The target, a RelE/ParE family toxin of a type II toxin-antitoxin system from Bacteroidota, had the sequence MEKVVKKVIYSSKFFNDLQTIYLYGYEALGSTIADIFQEKILHLTYGLSYQSYLYPECRHLATKTQIYRNIILDDYLIIYRIKSTKIKVLRVLHGSRKIKTIKAVKKIKTK

The starting design, a 64-residue minibinder, had the sequence FEIEISPPSKENPKRDEELVIAFLKAYLRAKGAGIKITDDVIEDIAISVPGDNWKKIPSPKPDQ

Modelled complex:
């Protein structure tokens, strides 16, 4: 169990991903369902502050220390990176996205 | 820019989460409406969702 809580930092690409998901859900299922799904993503990512090691390693971003992890929500992967004092929320991508798109997540720079 | 979120406090972690989510949703709604997100827009959202549980930080490189 994680004893030290960490700051959560959201990348600009993550917010762009969220907008795409919201619009898709809005068109397909209406605003109520799209809003609930968006809130669930935000709730799960907020919880990474104290449970960042709860979720499995991102298979396509393997490292020695398993710092790239993902939350699986329905068909989406919420990809984040664990740092000593911070959690970096990098992308939320449909699991059918091309492997090279997922691997490019390592190129997202954060402070 | 990026948005940094402080961890939940011991005193009222549920309230902290509610305020952070309210701020992020307001930000996303403005972004989805095509509003240019300036410092003034961020401050207007912050007035609606008070506290210091979030802050804007510079990105190391420009977004796409």

The site combined a strand edge with a helical surface. The binder's first strand paired with the target strand through backbone hydrogen bonds to V8 and Y10, while its first helix lay against target F15, L42, H43 and Y46. Several target lysines bordered the site. All structures and effects described here were computed, not measured. Each step altered the best design so far, called the parent.

Introduced into the binder, I to L at position 5 and P to K at position 62 gave a higher predicted affinity. Leucine kept the strand's hydrogen bond to target V8 and its packing against V8, Y10 and Y46, while position 62 made no lasting contact. Elsewhere, binder E2 and E4 gained salt bridges to target K88 and K86, respectively, and binder S6 gained a backbone hydrogen bond to target Y46. The strand may have seated better, though neither substitution could be credited alone. Both were carried forward.

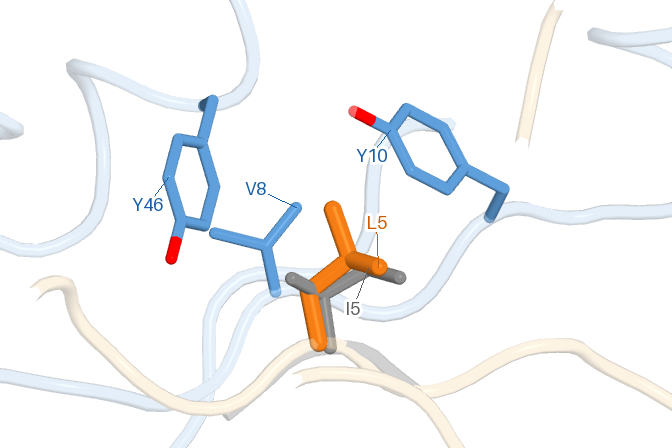
I to L at position 5, with the old side chain gray, the new one orange and target V8, Y10 and Y46 blue. Each close-up shows one of several predicted models, with close polar atoms joined by dashes; the text counts only contacts that most of the models share.

The binder with L to R at position 5, P to D at position 8 and D to E at position 16 was predicted to underperform the parent by a wide margin. No reliable bound arrangement emerged. Binder L5 and P8 had both rested on target tyrosines, so charged replacements probably suited that surface poorly.

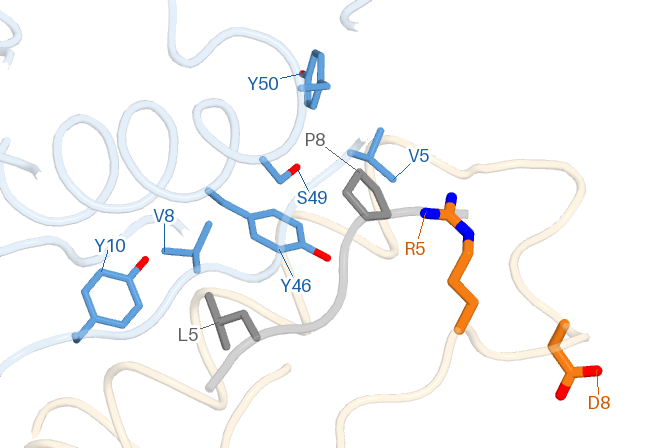
L to R at position 5 and P to D at position 8, overlaid on the parent's pose near target V8, Y10, Y46 and Y50.

Predicted affinity following F to Y at position 1 and S to N at position 6 turned out lower. Position 1 still had no stable contact, and asparagine kept the backbone hydrogen bond to target Y46. The contacts did not explain the decline.

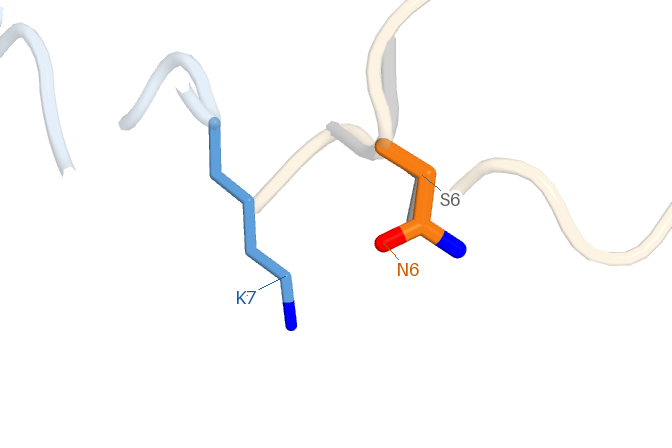
S to N at position 6, beside target K7.

With K to Q at position 10 and I to G at position 57, modelled binding was diminished. Glutamine only grazed target M1, while glycine gave up the isoleucine's packing on target I9. Binder E4 also lost its salt bridge to target K86. Removing a hydrophobic support may have loosened the strand pairing.

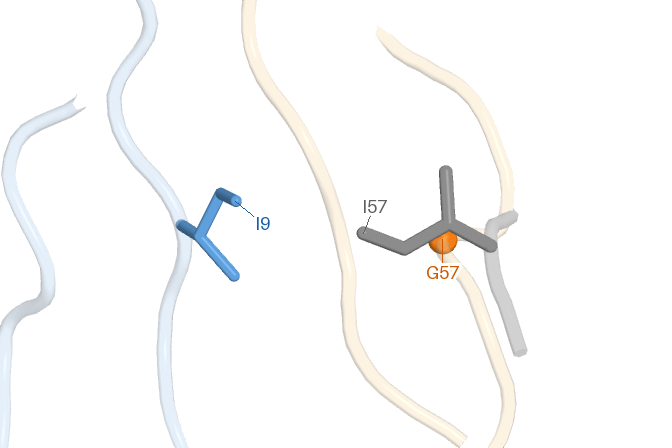
I to G at position 57, beside target I9.

Carrying F to Y at position 1, K to M at position 31 and P to F at position 50, the binder was predicted to bind more strongly than the parent. At the end of the first helix, lysine had packed on target F15; methionine, flexible but uncharged, covered both F15 and Q19. Binder Y1 brushed the target, and F50 made no consistent contact. Better nonpolar packing was a plausible cause, though untested alone. This variant became the parent.

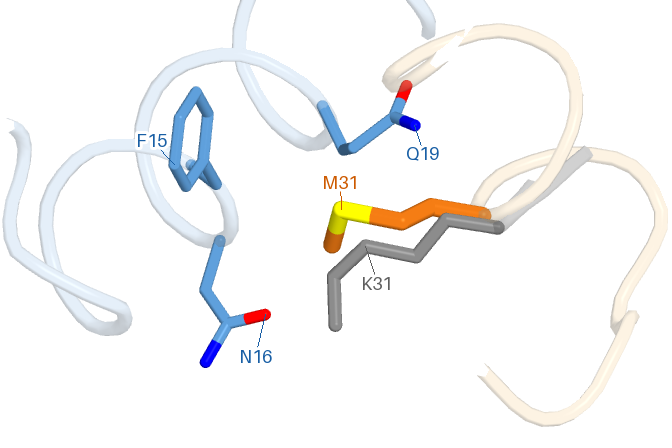
K to M at position 31, near target F15, N16 and Q19.

Introduced together, P to E at position 7 and P to D at position 8 severely compromised predicted affinity. The binder could not be placed with confidence. These loop prolines had packed on target V5, K6, K7 and Y46, and their rings probably also stiffened the path from strand to helix. Nearby lysines evidently did not make acidic residues suitable here.

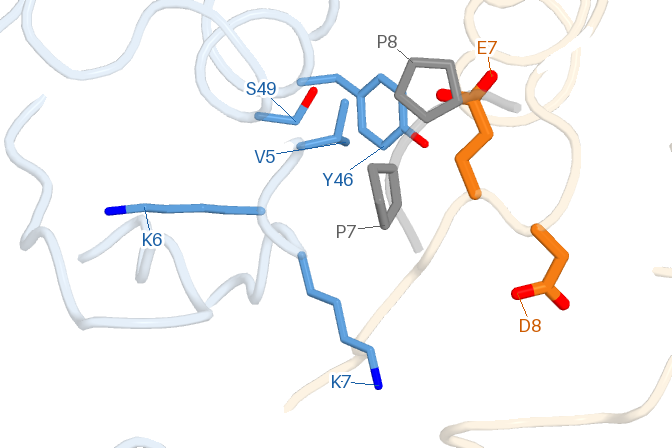
P to E at position 7 and P to D at position 8, near target V5, K6, K7 and Y46.

The binder with Y to L at position 1 was predicted to roughly match the parent. Both side chains made only glancing contacts, including target Y10 and S12, so this terminus apparently needed no aromatic ring. The parent was kept.

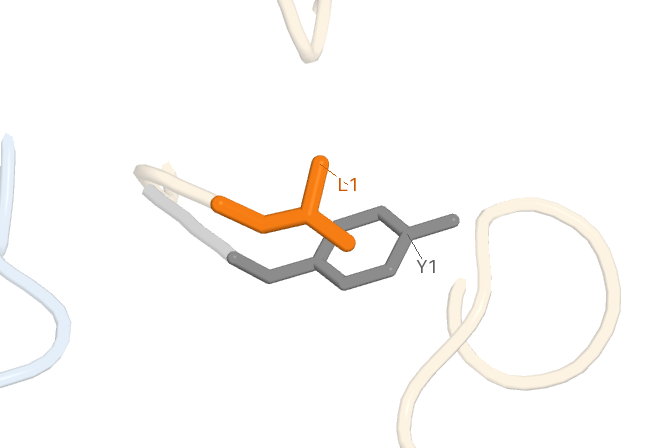
Y to L at position 1, with no target residue close enough to draw.

Computed affinity following P to V at position 58 turned out much higher. Neither residue, in the binder's second strand, held a contact with the target. The only new encounter, between binder K61 and target K111, paired like charges and could not explain the gain. Valine favors strands and supplies the backbone NH that proline lacks, so it may have stabilized the binder's own sheet. The substitution was carried forward.

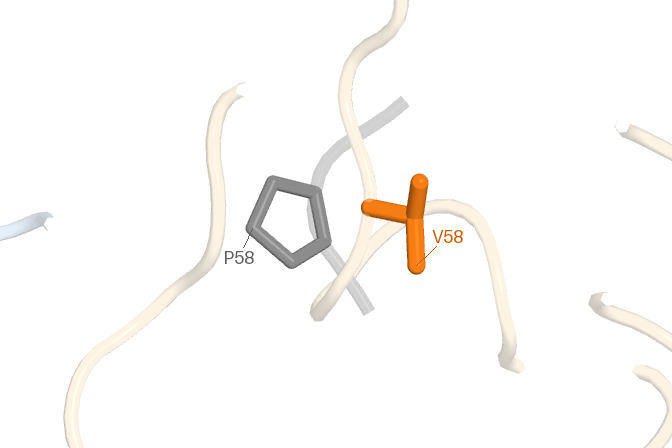
P to V at position 58, with no target residue near enough to appear.

With Y to W at position 1, S to N at position 6 and G to A at position 32, predicted binding was essentially preserved. Tryptophan skimmed the same residues as tyrosine, asparagine retained the backbone bond to target Y46, and alanine, like glycine, scarcely reached target Q19. None was adopted.

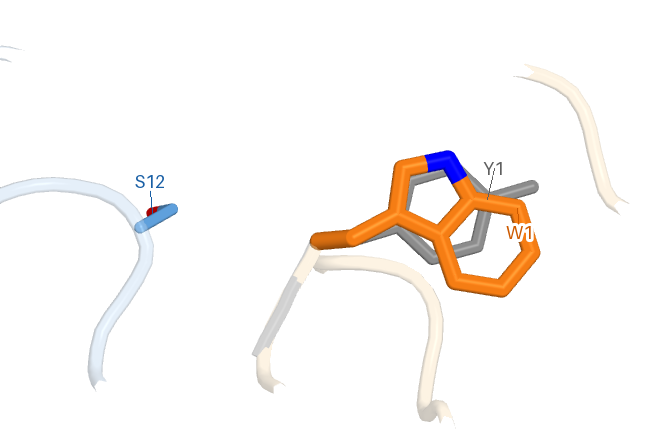
Y to W at position 1, beside target S12.

Carrying L to F at position 5, E to L at position 17 and K to R at position 61, the binder formed a modelled interaction about as strong as the parent's. Phenylalanine kept the strand pairing and the packing on target Y10. Leucine lost glutamate's hydrogen bond to target H43 but still covered H43 and Y46, suggesting that packing could suffice there. Arginine lay only lightly against target I9 and K111. The parent remained.

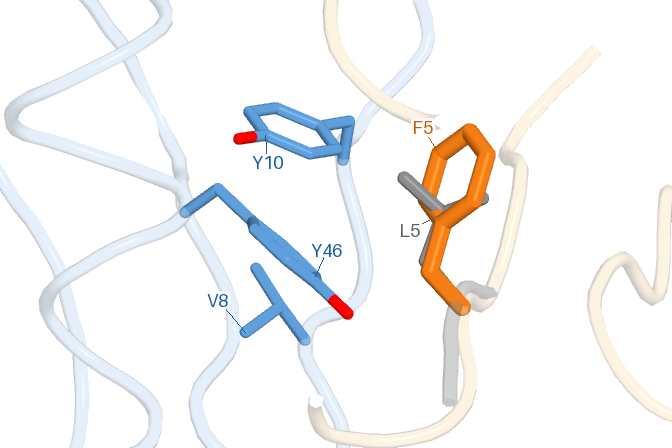
L to F at position 5, near target V8, Y10 and Y46.

Introduced into the binder, E to K at position 4, L to R at position 5 and S to A at position 6 gave a far lower predicted affinity. The charge reversal removed salt bridges to target K7 and K86. Arginine abandoned the backbone bond to target V8 and reached target V5, Y46 and S49 instead, while position 6 lost its bond to Y46. Positive charge had probably dislodged the strand from its lysine-rich partner.

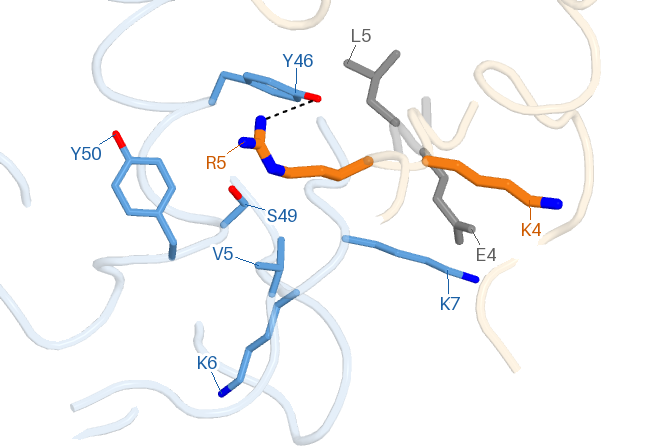
E to K at position 4 and L to R at position 5, with the parent overlaid on the new pose near target K6, K7, Y46 and S49.

The binder with I to D at position 3, S to Y at position 6 and K to Y at position 61 was expected to fall far short of the parent. Aspartate, a poor strand former, lost both the backbone bond to target Y10 and the packing on target F15, making it the likeliest cause. The new tyrosines packed on target K7, I9 and K111 without making up the loss.

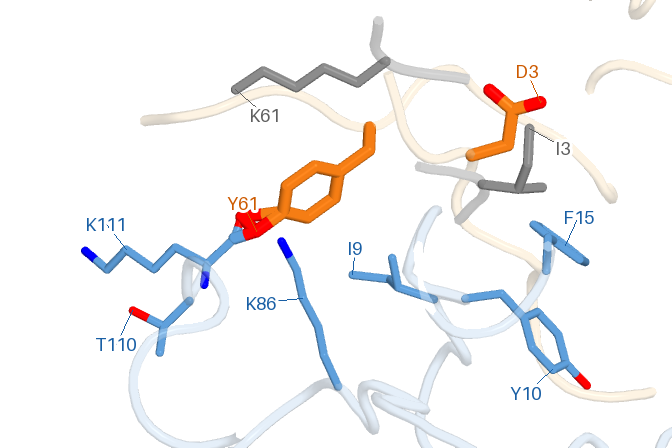
I to D at position 3 and K to Y at position 61, near target I9, Y10, F15 and K111.

Predicted affinity following L to W at position 5, P to Y at position 7 and D to N at position 63 turned out much lower. Tryptophan broadened the packing and hydrogen-bonded to target Y10, and asparagine kept the bond to target S12. However, position 7 lost its hold on target V5, K6 and K7, and binder S6 and P8 left target Y46. The bulkier residues may have displaced the loop.

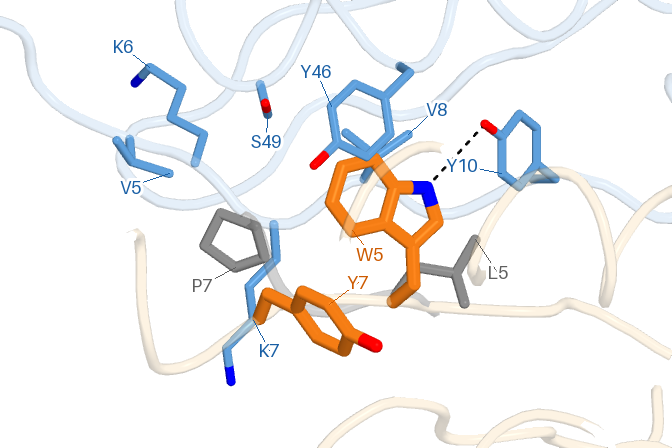
L to W at position 5 and P to Y at position 7, near target K7, V8, Y10 and Y46.

With I to W at position 3, P to W at position 7 and P to I at position 8, computed binding was sharply diminished. Position 3 lost its backbone bond to target Y10 and only grazed F15. Binder W7 moved onto target Y46, and I8 made no lasting contact. Hydrophobicity alone apparently could not replace the shapes of the original residues.

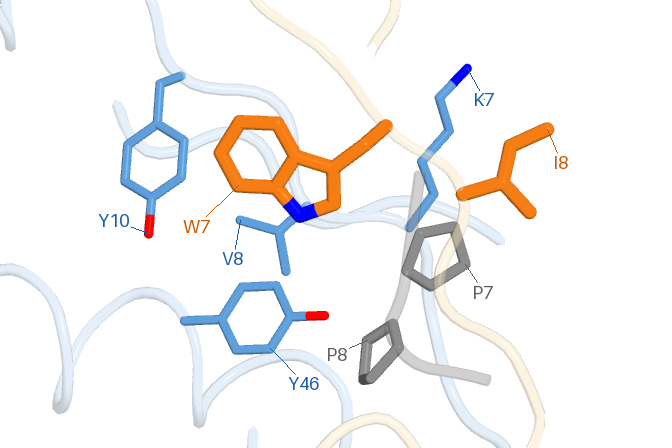
P to W at position 7 and P to I at position 8, with the parent overlaid on the new pose near target K7, Y10 and Y46.

Carrying S to N at position 6, G to A at position 32 and D to S at position 44, the binder was predicted to bind about as well as the parent. The bond to target Y46 persisted, as suited a backbone interaction. Position 32 stayed marginal, and position 44, in the second helix, stayed clear of the target. None was retained.

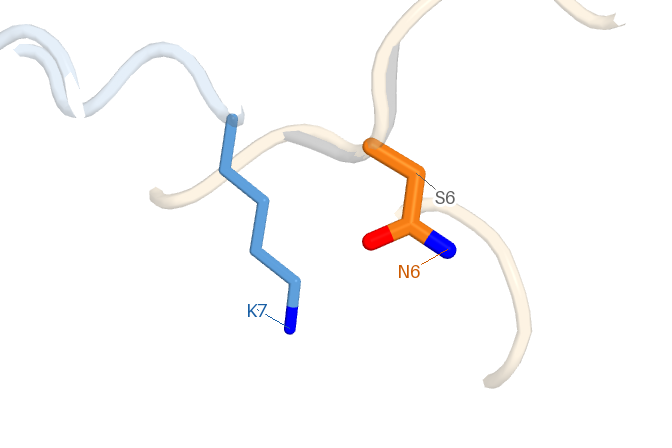
S to N at position 6, next to target K7.

Introduced together, E to Q at positions 4 and 17 and I to V at position 21 left predicted affinity roughly conserved. Binder Q4 lost both salt bridges but still packed on target K7 and I9, suggesting that the negative charge was dispensable. Binder Q17 hydrogen-bonded to the backbone of target H43, and V21 still covered target L42 and H43. The parent was kept.

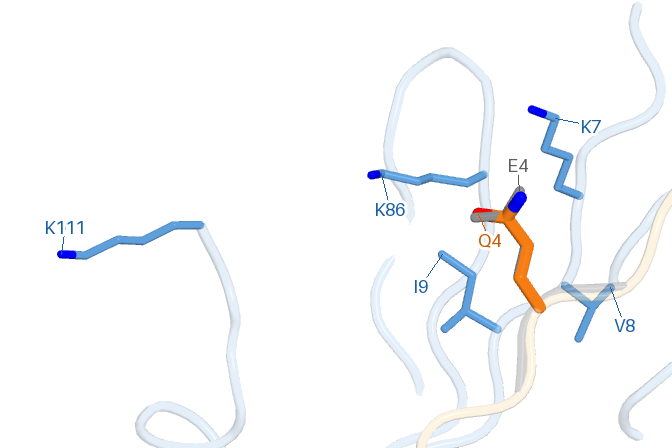
E to Q at position 4, near target K7, I9 and K86.

The binder with L to E at position 5 was predicted to underperform the parent greatly. Glutamate kept the strand pairing, packed on target V8, Y10 and Y46, and even hydrogen-bonded to Y10, although binder S6 lost its bond to Y46. The cost of stripping water from a carboxylate in this largely nonpolar patch probably outweighed the added contacts.

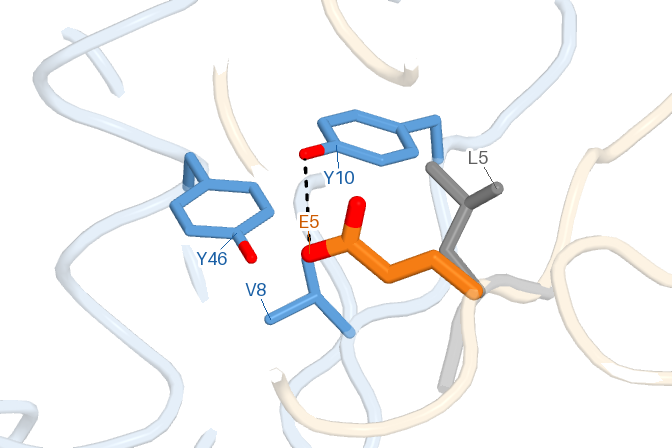
L to E at position 5, near target V8, Y10 and Y46.

The best design came from the step that changed P to V at position 58, and was predicted to bind far more strongly than the start. It also carried Y1, L5, M31, F50 and K62, and had the sequence YEIELSPPSKENPKRDEELVIAFLKAYLRAMGAGIKITDDVIEDIAISVFGDNWKKIVSPKKDQ

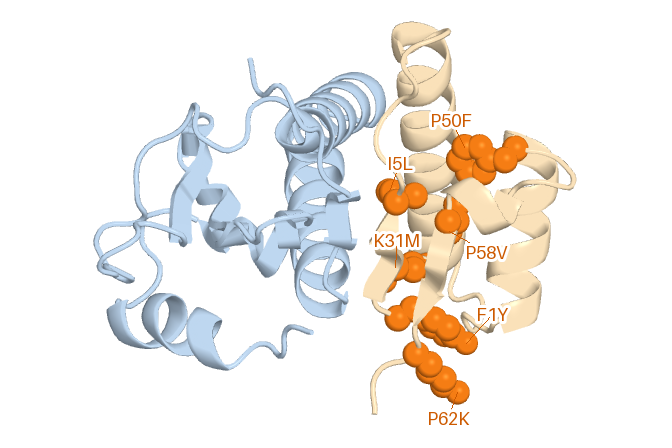
The final complex, with the target pale blue, the binder pale orange and side chains that differ from the start as orange spheres.

The predictions favored a binder strand paired with target V8 and Y10, with isoleucine at position 3, glutamate or glutamine at position 4, and leucine or phenylalanine at position 5. Prolines at positions 7 and 8 held the following loop against target V5 to K7 and Y46. On the binder's helix, V20, I21, L24, Y27, L28 and M31 supplied largely nonpolar cover for target F15, L42, Y46 and their neighbors, although most were never varied. Behind the interface, valine was strongly preferred to proline at position 58. Position 1 tolerated several large side chains, and position 17 accepted leucine or glutamine.

The predictions disfavored charge at position 5 most clearly. With less certainty, because the substitutions came in groups, they also argued against aspartate or tryptophan at position 3, lysine at position 4, glycine at position 57 and replacement of either loop proline.